Substitutions in a minibinder against a YlbF family regulator

A methionine in a loop near the C-terminus of the target, a YlbF family regulator, marks one end of a largely helical site. Hydrophobic side chains from a 69-residue minibinder gather around it. All structures and binding outcomes here come from computation, not experiment.

Target sequence: MMEVQEALEQLAQAVKESEVYREYRRQSERVDNAGDMREKIDEYRVRNFELQNSVQTEDLLDKLDDFEREYEKFREDPLVEEFLDAELAFCRMMQEIDVKLAEAMDFE

Starting binder: PTVDEAVEVIRRMIREHFREHPDPDAQIAPAAEILDFLMNLLIFVDDGRYAEEIRQYGRDLLERAKRSR

Here is the predicted structure of the unmutated complex.
Amino acid sequence: MMEVQEALEQLAQAVKESEVYREYRRQSERVDNAGDMREKIDEYRVRNFELQNSVQTEDLLDKLDDFEREYEKFREDPLVEEFLDAELAFCRMMQEIDVKLAEAMDFE
Amino acid sequence: PTVDEAVEVIRRMIREHFREHPDPDAQIAPAAEILDFLMNLLIFVDDGRYAEEIRQYGRDLLERAKRSR
């Protein structure tokens, strides 16, 4: 029987060779080569996390709405949109792997 | 192999292991090893940006596996 560790290493390699991962890497490099774009994307991610974890108030709802409008304008840049789309596709693939393995562990 | 093929190999190994070892304690060690490798893979390829979400997924999956056994 193939050892589980060897099978997991084959999965890791298959992920790295997949088109979803390679596209994510291509878009990451484009973002890294575009001035401070990586930092801007990371800043929006941090701001979104902080807003989502804030206490619910009327001011919070207005701030969330303002943030969403600013974020949508930021995403109008094709470089940003293509990166975020590639990132989502990669996250979806990893989530599907998690689900399939969890299902095998819950057999019957 | 493709990602789907590699996943299916692991799924078959897990199912065979559970059939051969009905004791829940013997079943949990492979689940923990799989989750640990998966968490490390996700953190590595994401360069840490989704690390907390990935760790939470791993914890949730392990707890589900423990409760199912």

Binder helix 1 lies against target L11, I97 and K100, while helix 2 runs from target M105 past M94 to Y21 and F90. Each variant is made from the current lead, initially the starting binder.

Should L42W/D46L go into the affinity-maturation round? On binder helix 2, L42 touches target M94, while D46 hydrogen-bonds to target Y24 and sits near the similarly charged E87.

Result: Yes; predicted binding rises greatly, and this variant becomes the current lead. W42 keeps target M94, adds Q95 and hydrogen-bonds to D98, while L46 only grazes target Y24 and F90. Broader packing and relief of charge repulsion may both contribute.

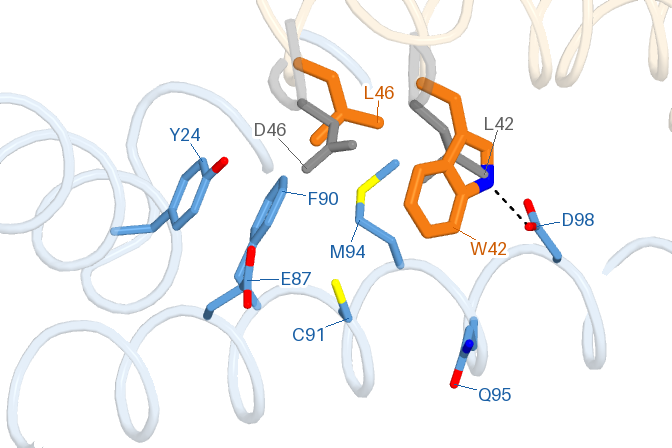
L42W/D46L, with old side chains gray, new ones orange, and target residues including Y24, E87, M94 and D98 blue. Here and below, any dashes link polar atoms that lie close in one sampled model; only those that persist from model to model count as bonds in the text.

Would swapping the current lead for I10F/H17N improve our hit? On binder helix 1, I10 nestles among target A7, L8, L11 and L101, and H17 touches target M1.

Result: No, a large predicted setback. F10 has the same neighbors, and N17 hardly reaches target M1. The ring may crowd a space suited to isoleucine, though either substitution could be responsible.

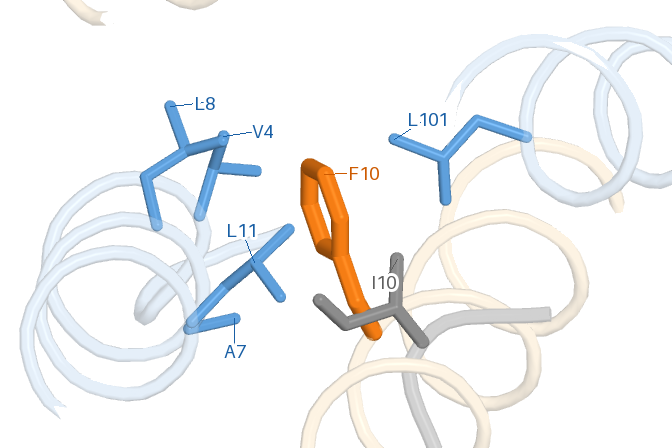
I10F among target A7, L8, L11 and L101.

Is R69D harmful or helpful? R69, the binder's last residue, hydrogen-bonds to the backbone of target M105.

Result: Very harmful, by prediction. D69 finds no lasting partner, and binder A31 and L35 lose target F107. Short, negative aspartate probably cannot replace arginine as a far-reaching hydrogen-bond donor.

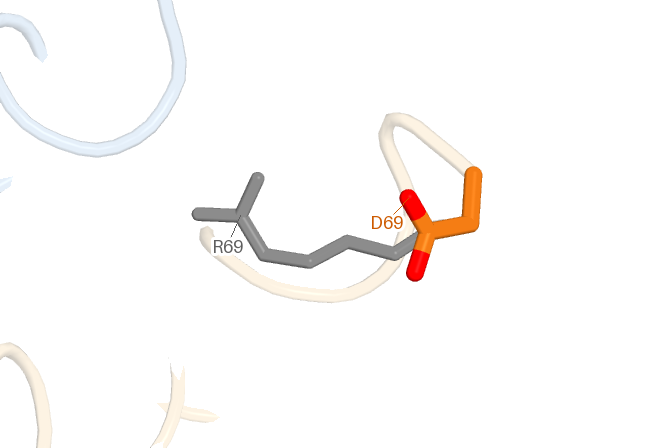
R69D, with the old binder overlaid on the new pose and no target residue near enough to draw.

Does R11Q/I34V belong in the maturation round? Binder R11, on helix 1, touches target K100 and A104, hydrogen-bonds to the K100 backbone and forms a salt bridge with E103. Binder I34, on helix 2, meets target V4 and M105.

Result: Optional; predicted binding is about the same, and the lead stays. Q11 retains everything except the salt bridge, and V34 keeps target M105 but loses V4. Both lost contacts seem dispensable.

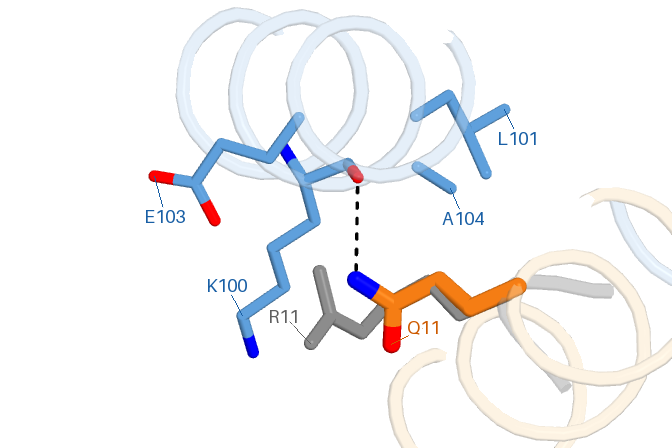
R11Q beside target K100, E103 and A104.

Would V7Q/R64Y improve on the current lead? Binder V7, on helix 1, rests against target L11, I97 and K100. Binder R64, on helix 3, hydrogen-bonds to the backbone of target E108.

Result: No, a severe computed setback. The binder cannot be placed reliably, so its new contacts are unknown. Burying a polar amide at position 7 is a plausible cost, but R64Y may matter too.

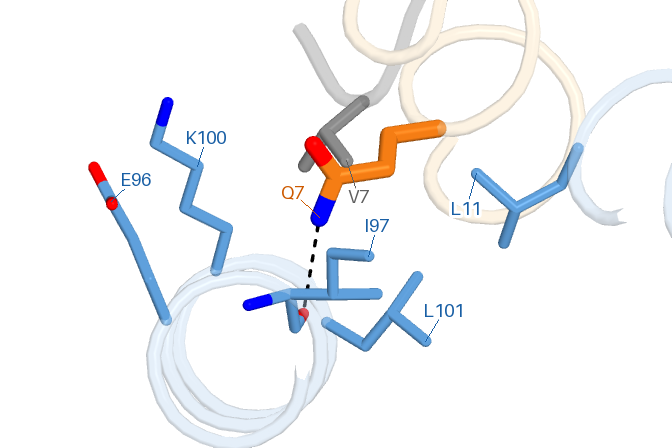
V7Q with target L11, I97, K100 and L101.

Does W42M/V45I hurt or help? On binder helix 2, W42 covers target M94 and Q95 and hydrogen-bonds to D98, while V45 touches target Y21 and F90.

Result: It hurts predicted binding badly. M42 retains only target M94, I45 keeps valine's partners, and binder F44 loses target K16. Removing the broad indole ring is a likely cost, though isoleucine may also fit poorly.

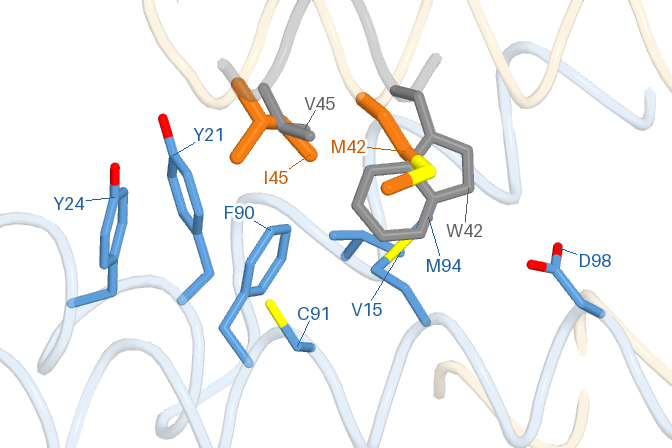
W42M/V45I near target Y21, F90, M94 and D98.

Should V7M/R49Y be carried forward? Binder V7 contacts target L11, I97 and K100. Binder R49, in the loop after helix 2, leans on target R38 despite their shared positive charge.

Result: No; it is expected to undermine binding greatly. M7 trades target L11 for L101, and Y49 makes no stable contact. Position 7 may need a compact hydrophobic side chain, although neither substitution tried there comes alone.

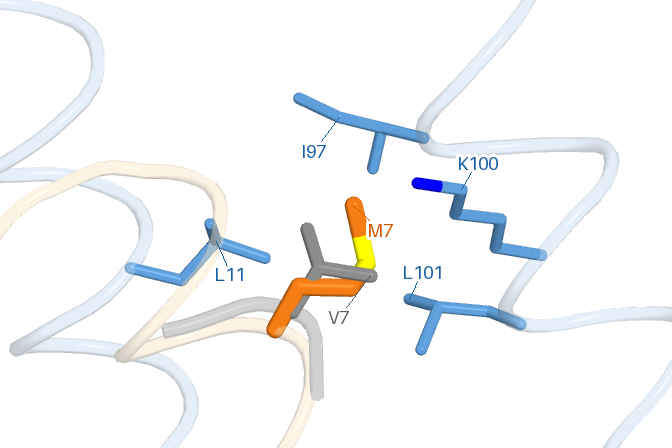
V7M among target L11, I97, K100 and L101.

Would switching to F18N give a better hit? Binder F18, on helix 1, lies against target M105.

Result: No, it is a lateral change in the prediction, and the lead stays. N18 merely brushes target A104, while binder A31 gains target M105 and binder I34 gains target L8. Nearby packing may compensate for the missing ring.

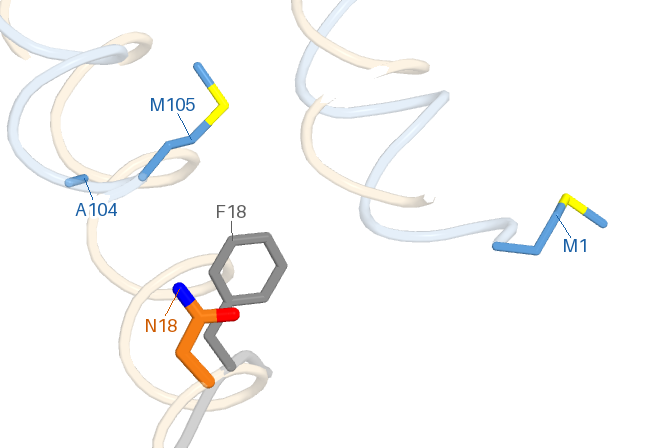
F18N with target M1, A104 and M105.

Is R49S/R69F harmful or helpful? Both binder arginines lie outside the helices, R49 against target R38 and R69 hydrogen-bonded to the backbone of target M105.

Result: Harmful, as modelled. S49 skims target D42 and R45, and F69 scarcely meets target M105. New contacts elsewhere, including binder Y50 with target E87, apparently do not compensate. Losing the hydrogen bond could explain this, as with R69D, but R49S may contribute.

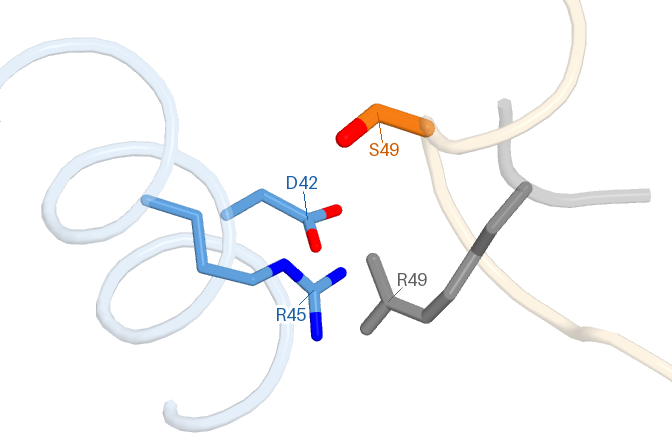
R49S near target D42 and R45, with the old binder overlaid on the new pose.

Should H17I/W42M enter the maturation round? Binder H17 touches target M1, and binder W42 spans target M94, Q95 and D98.

Result: No; predicted binding falls sharply. I17 only grazes target V4, and M42 hardly reaches target M94. Both variants containing W42M fare much worse, which points toward the tryptophan without isolating it.

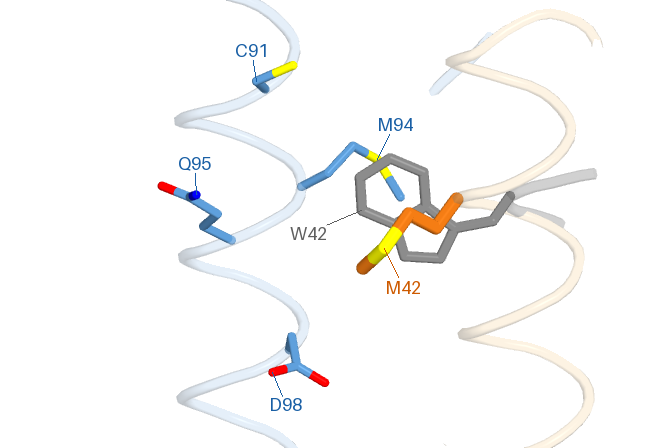
W42M beside target C91, M94, Q95 and D98.

Would replacing the current lead with R11H/I34V be an advance? Binder R11 engages target K100, E103 and A104, and binder I34 touches target V4 and M105.

Result: No, the prediction is about level, and the lead stays. H11 keeps only target A104, V34 meets target L8 and M105, and binder R49 gains a hydrogen bond to target Y24. Even position 11's bond to the target backbone appears optional.

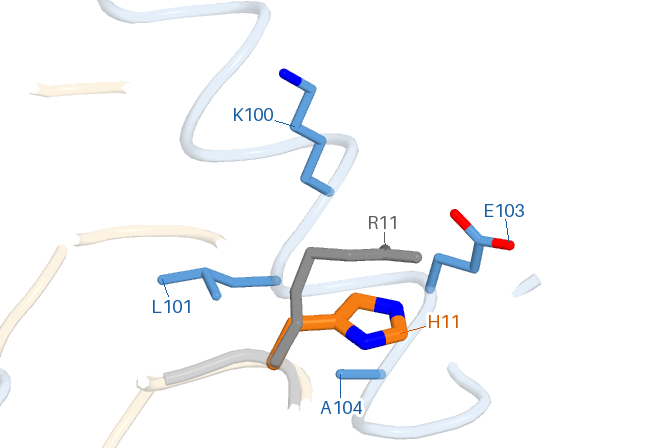
R11H beside target K100, E103 and A104.

Does M13R/W42I help or harm? Binder M13, on helix 1, rests on target E3, V4 and A7, while binder W42 covers target M94, Q95 and D98.

Result: It harms predicted binding. R13 hydrogen-bonds to the backbone of target E3 but loses V4. I42 touches only target M94, which binder L41 no longer reaches. Thinner hydrophobic packing at either position may be the cause.

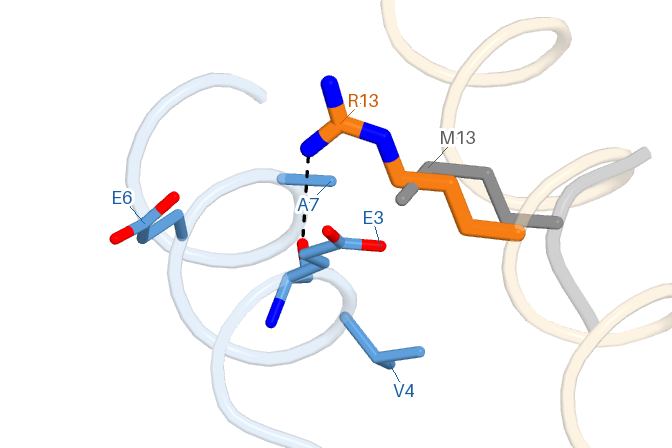
M13R with target E3, V4, E6 and A7.

Should V45L go forward? Binder V45, late in helix 2, touches target Y21 and F90.

Result: Yes; it is predicted to boost binding and joins the current lead. L45 keeps both aromatic partners and adds target K16, probably through its longer reach. Binder F44 gives up that lysine, and binder M39 now touches target D98. Binder W42 loses its hydrogen bond to D98, suggesting that this bond is not essential.

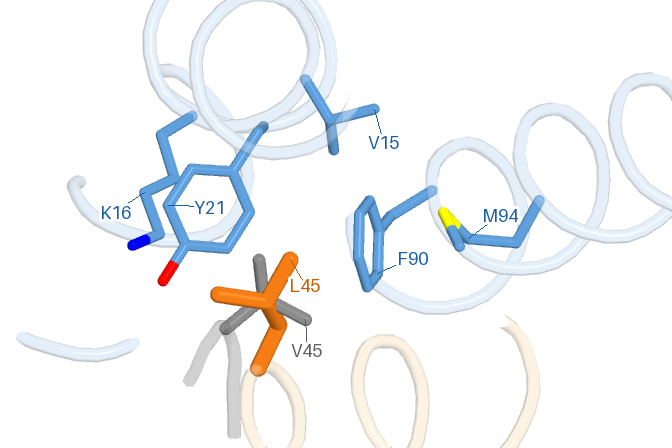
V45L among target K16, Y21 and F90.

Would swapping the current lead for W42F/R49E improve our hit? Binder W42 now lies on target C91, M94 and Q95. Binder R49 touches target R38, sits near R45 and forms a salt bridge with D42.

Result: No, a predicted setback. F42 exchanges target Q95 for F90, E49 loses the salt bridge, and binder R69 loses its bond to target M105. The smaller ring, or an acid placed near target D42, could be responsible.

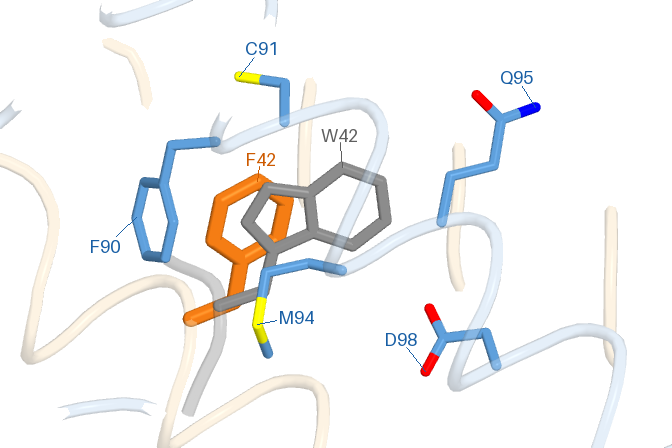
W42F beside target F90, C91, M94 and Q95.

Is A31I/F37L harmful or helpful? On binder helix 2, A31 touches target M105, and F37 covers target L8 and A12.

Result: Harmful, according to the prediction. I31 still meets target M105, while L37 keeps target L8 but loses A12. Crowding at position 31 and reduced coverage at 37 are both plausible.

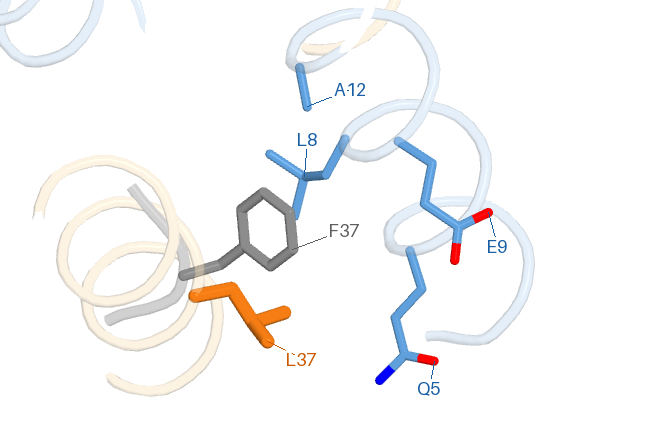
F37L along target Q5, L8, E9 and A12.

Does L45I/R49E merit a place in the maturation round? Binder L45 contacts target K16, Y21 and F90, and binder R49 touches target R38 and pairs with D42.

Result: No; modelled binding is much weaker. I45 holds only target Y21, and E49 just brushes target R38, with the salt bridge gone. Isoleucine branches closer to the backbone than leucine and may fit less well, adding to any cost of reversing the charge.

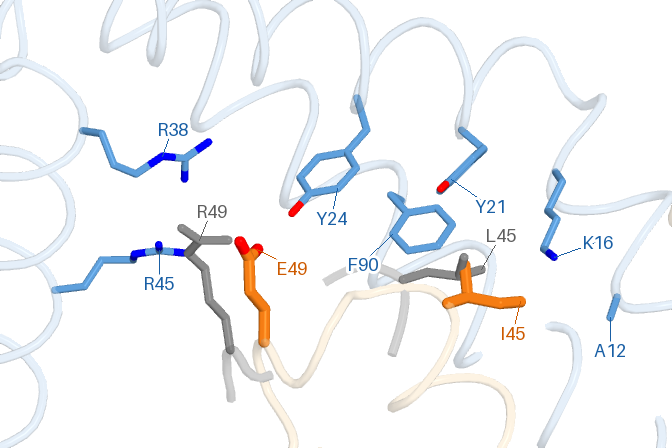
L45I/R49E with target K16, Y21, R38, R45 and F90.

Would P30Y/A65V make a better hit than the current lead? Binder P30, early in helix 2, touches target M1, while A65, on helix 3, has no consistent target partner.

Result: Yes, a predicted improvement, and it becomes the lead. Y30 rests on target V4, and V65 reaches target M105. Binder R64 gains a salt bridge with target D106 as binder R11 loses its own with target E103. Added hydrophobic contact probably helps, though neither substitution can be credited alone.

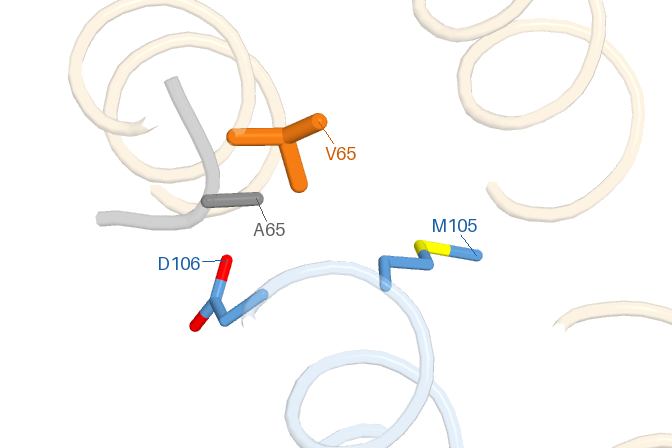
A65V beside target M105 and D106.

The best design overall carries P30Y/L42W/V45L/D46L/A65V. Its interface is modelled with confidence, and its predicted binding is far better than the starting binder's.

Final sequence: PTVDEAVEVIRRMIREHFREHPDPDAQIAYAAEILDFLMNLWIFLLDGRYAEEIRQYGRDLLERVKRSR

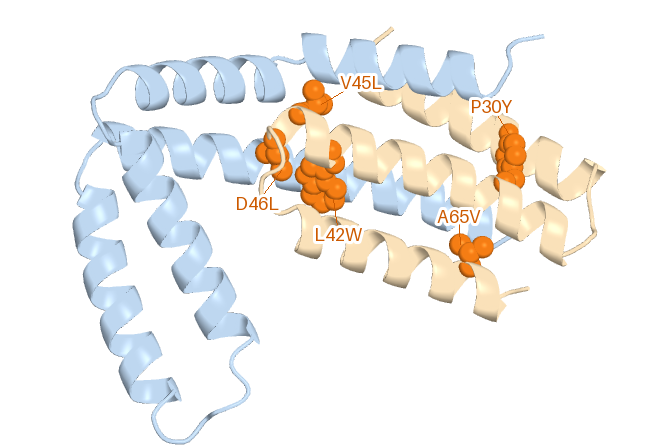
The whole final complex, with the target pale blue, the binder pale orange and side chains that differ from the start as orange spheres.

The predictions favor broad hydrophobic coverage from binder helix 2: tryptophan at 42 over target C91, M94 and Q95, leucine at 45 against target K16, Y21 and F90, and leucine instead of an acid at 46, near target E87. Around target M105, they favor a hydrogen-bonding arginine at binder position 69 and valine at 65, the latter together with tyrosine at 30 against target V4. Of these preferences, only those at 45 and 69 rest on single substitutions.

Paired substitutions suggest keeping binder V7 and A31 compact, I10 aliphatic, F37 aromatic and R49 positive beside target D42. Binder positions 11, 18 and 34 tolerate the replacements tried. The predictions disfavor aspartate at binder position 69 and, less certainly, smaller side chains at 42, isoleucine at 45, glutamate at 49, and longer or polar side chains at 7.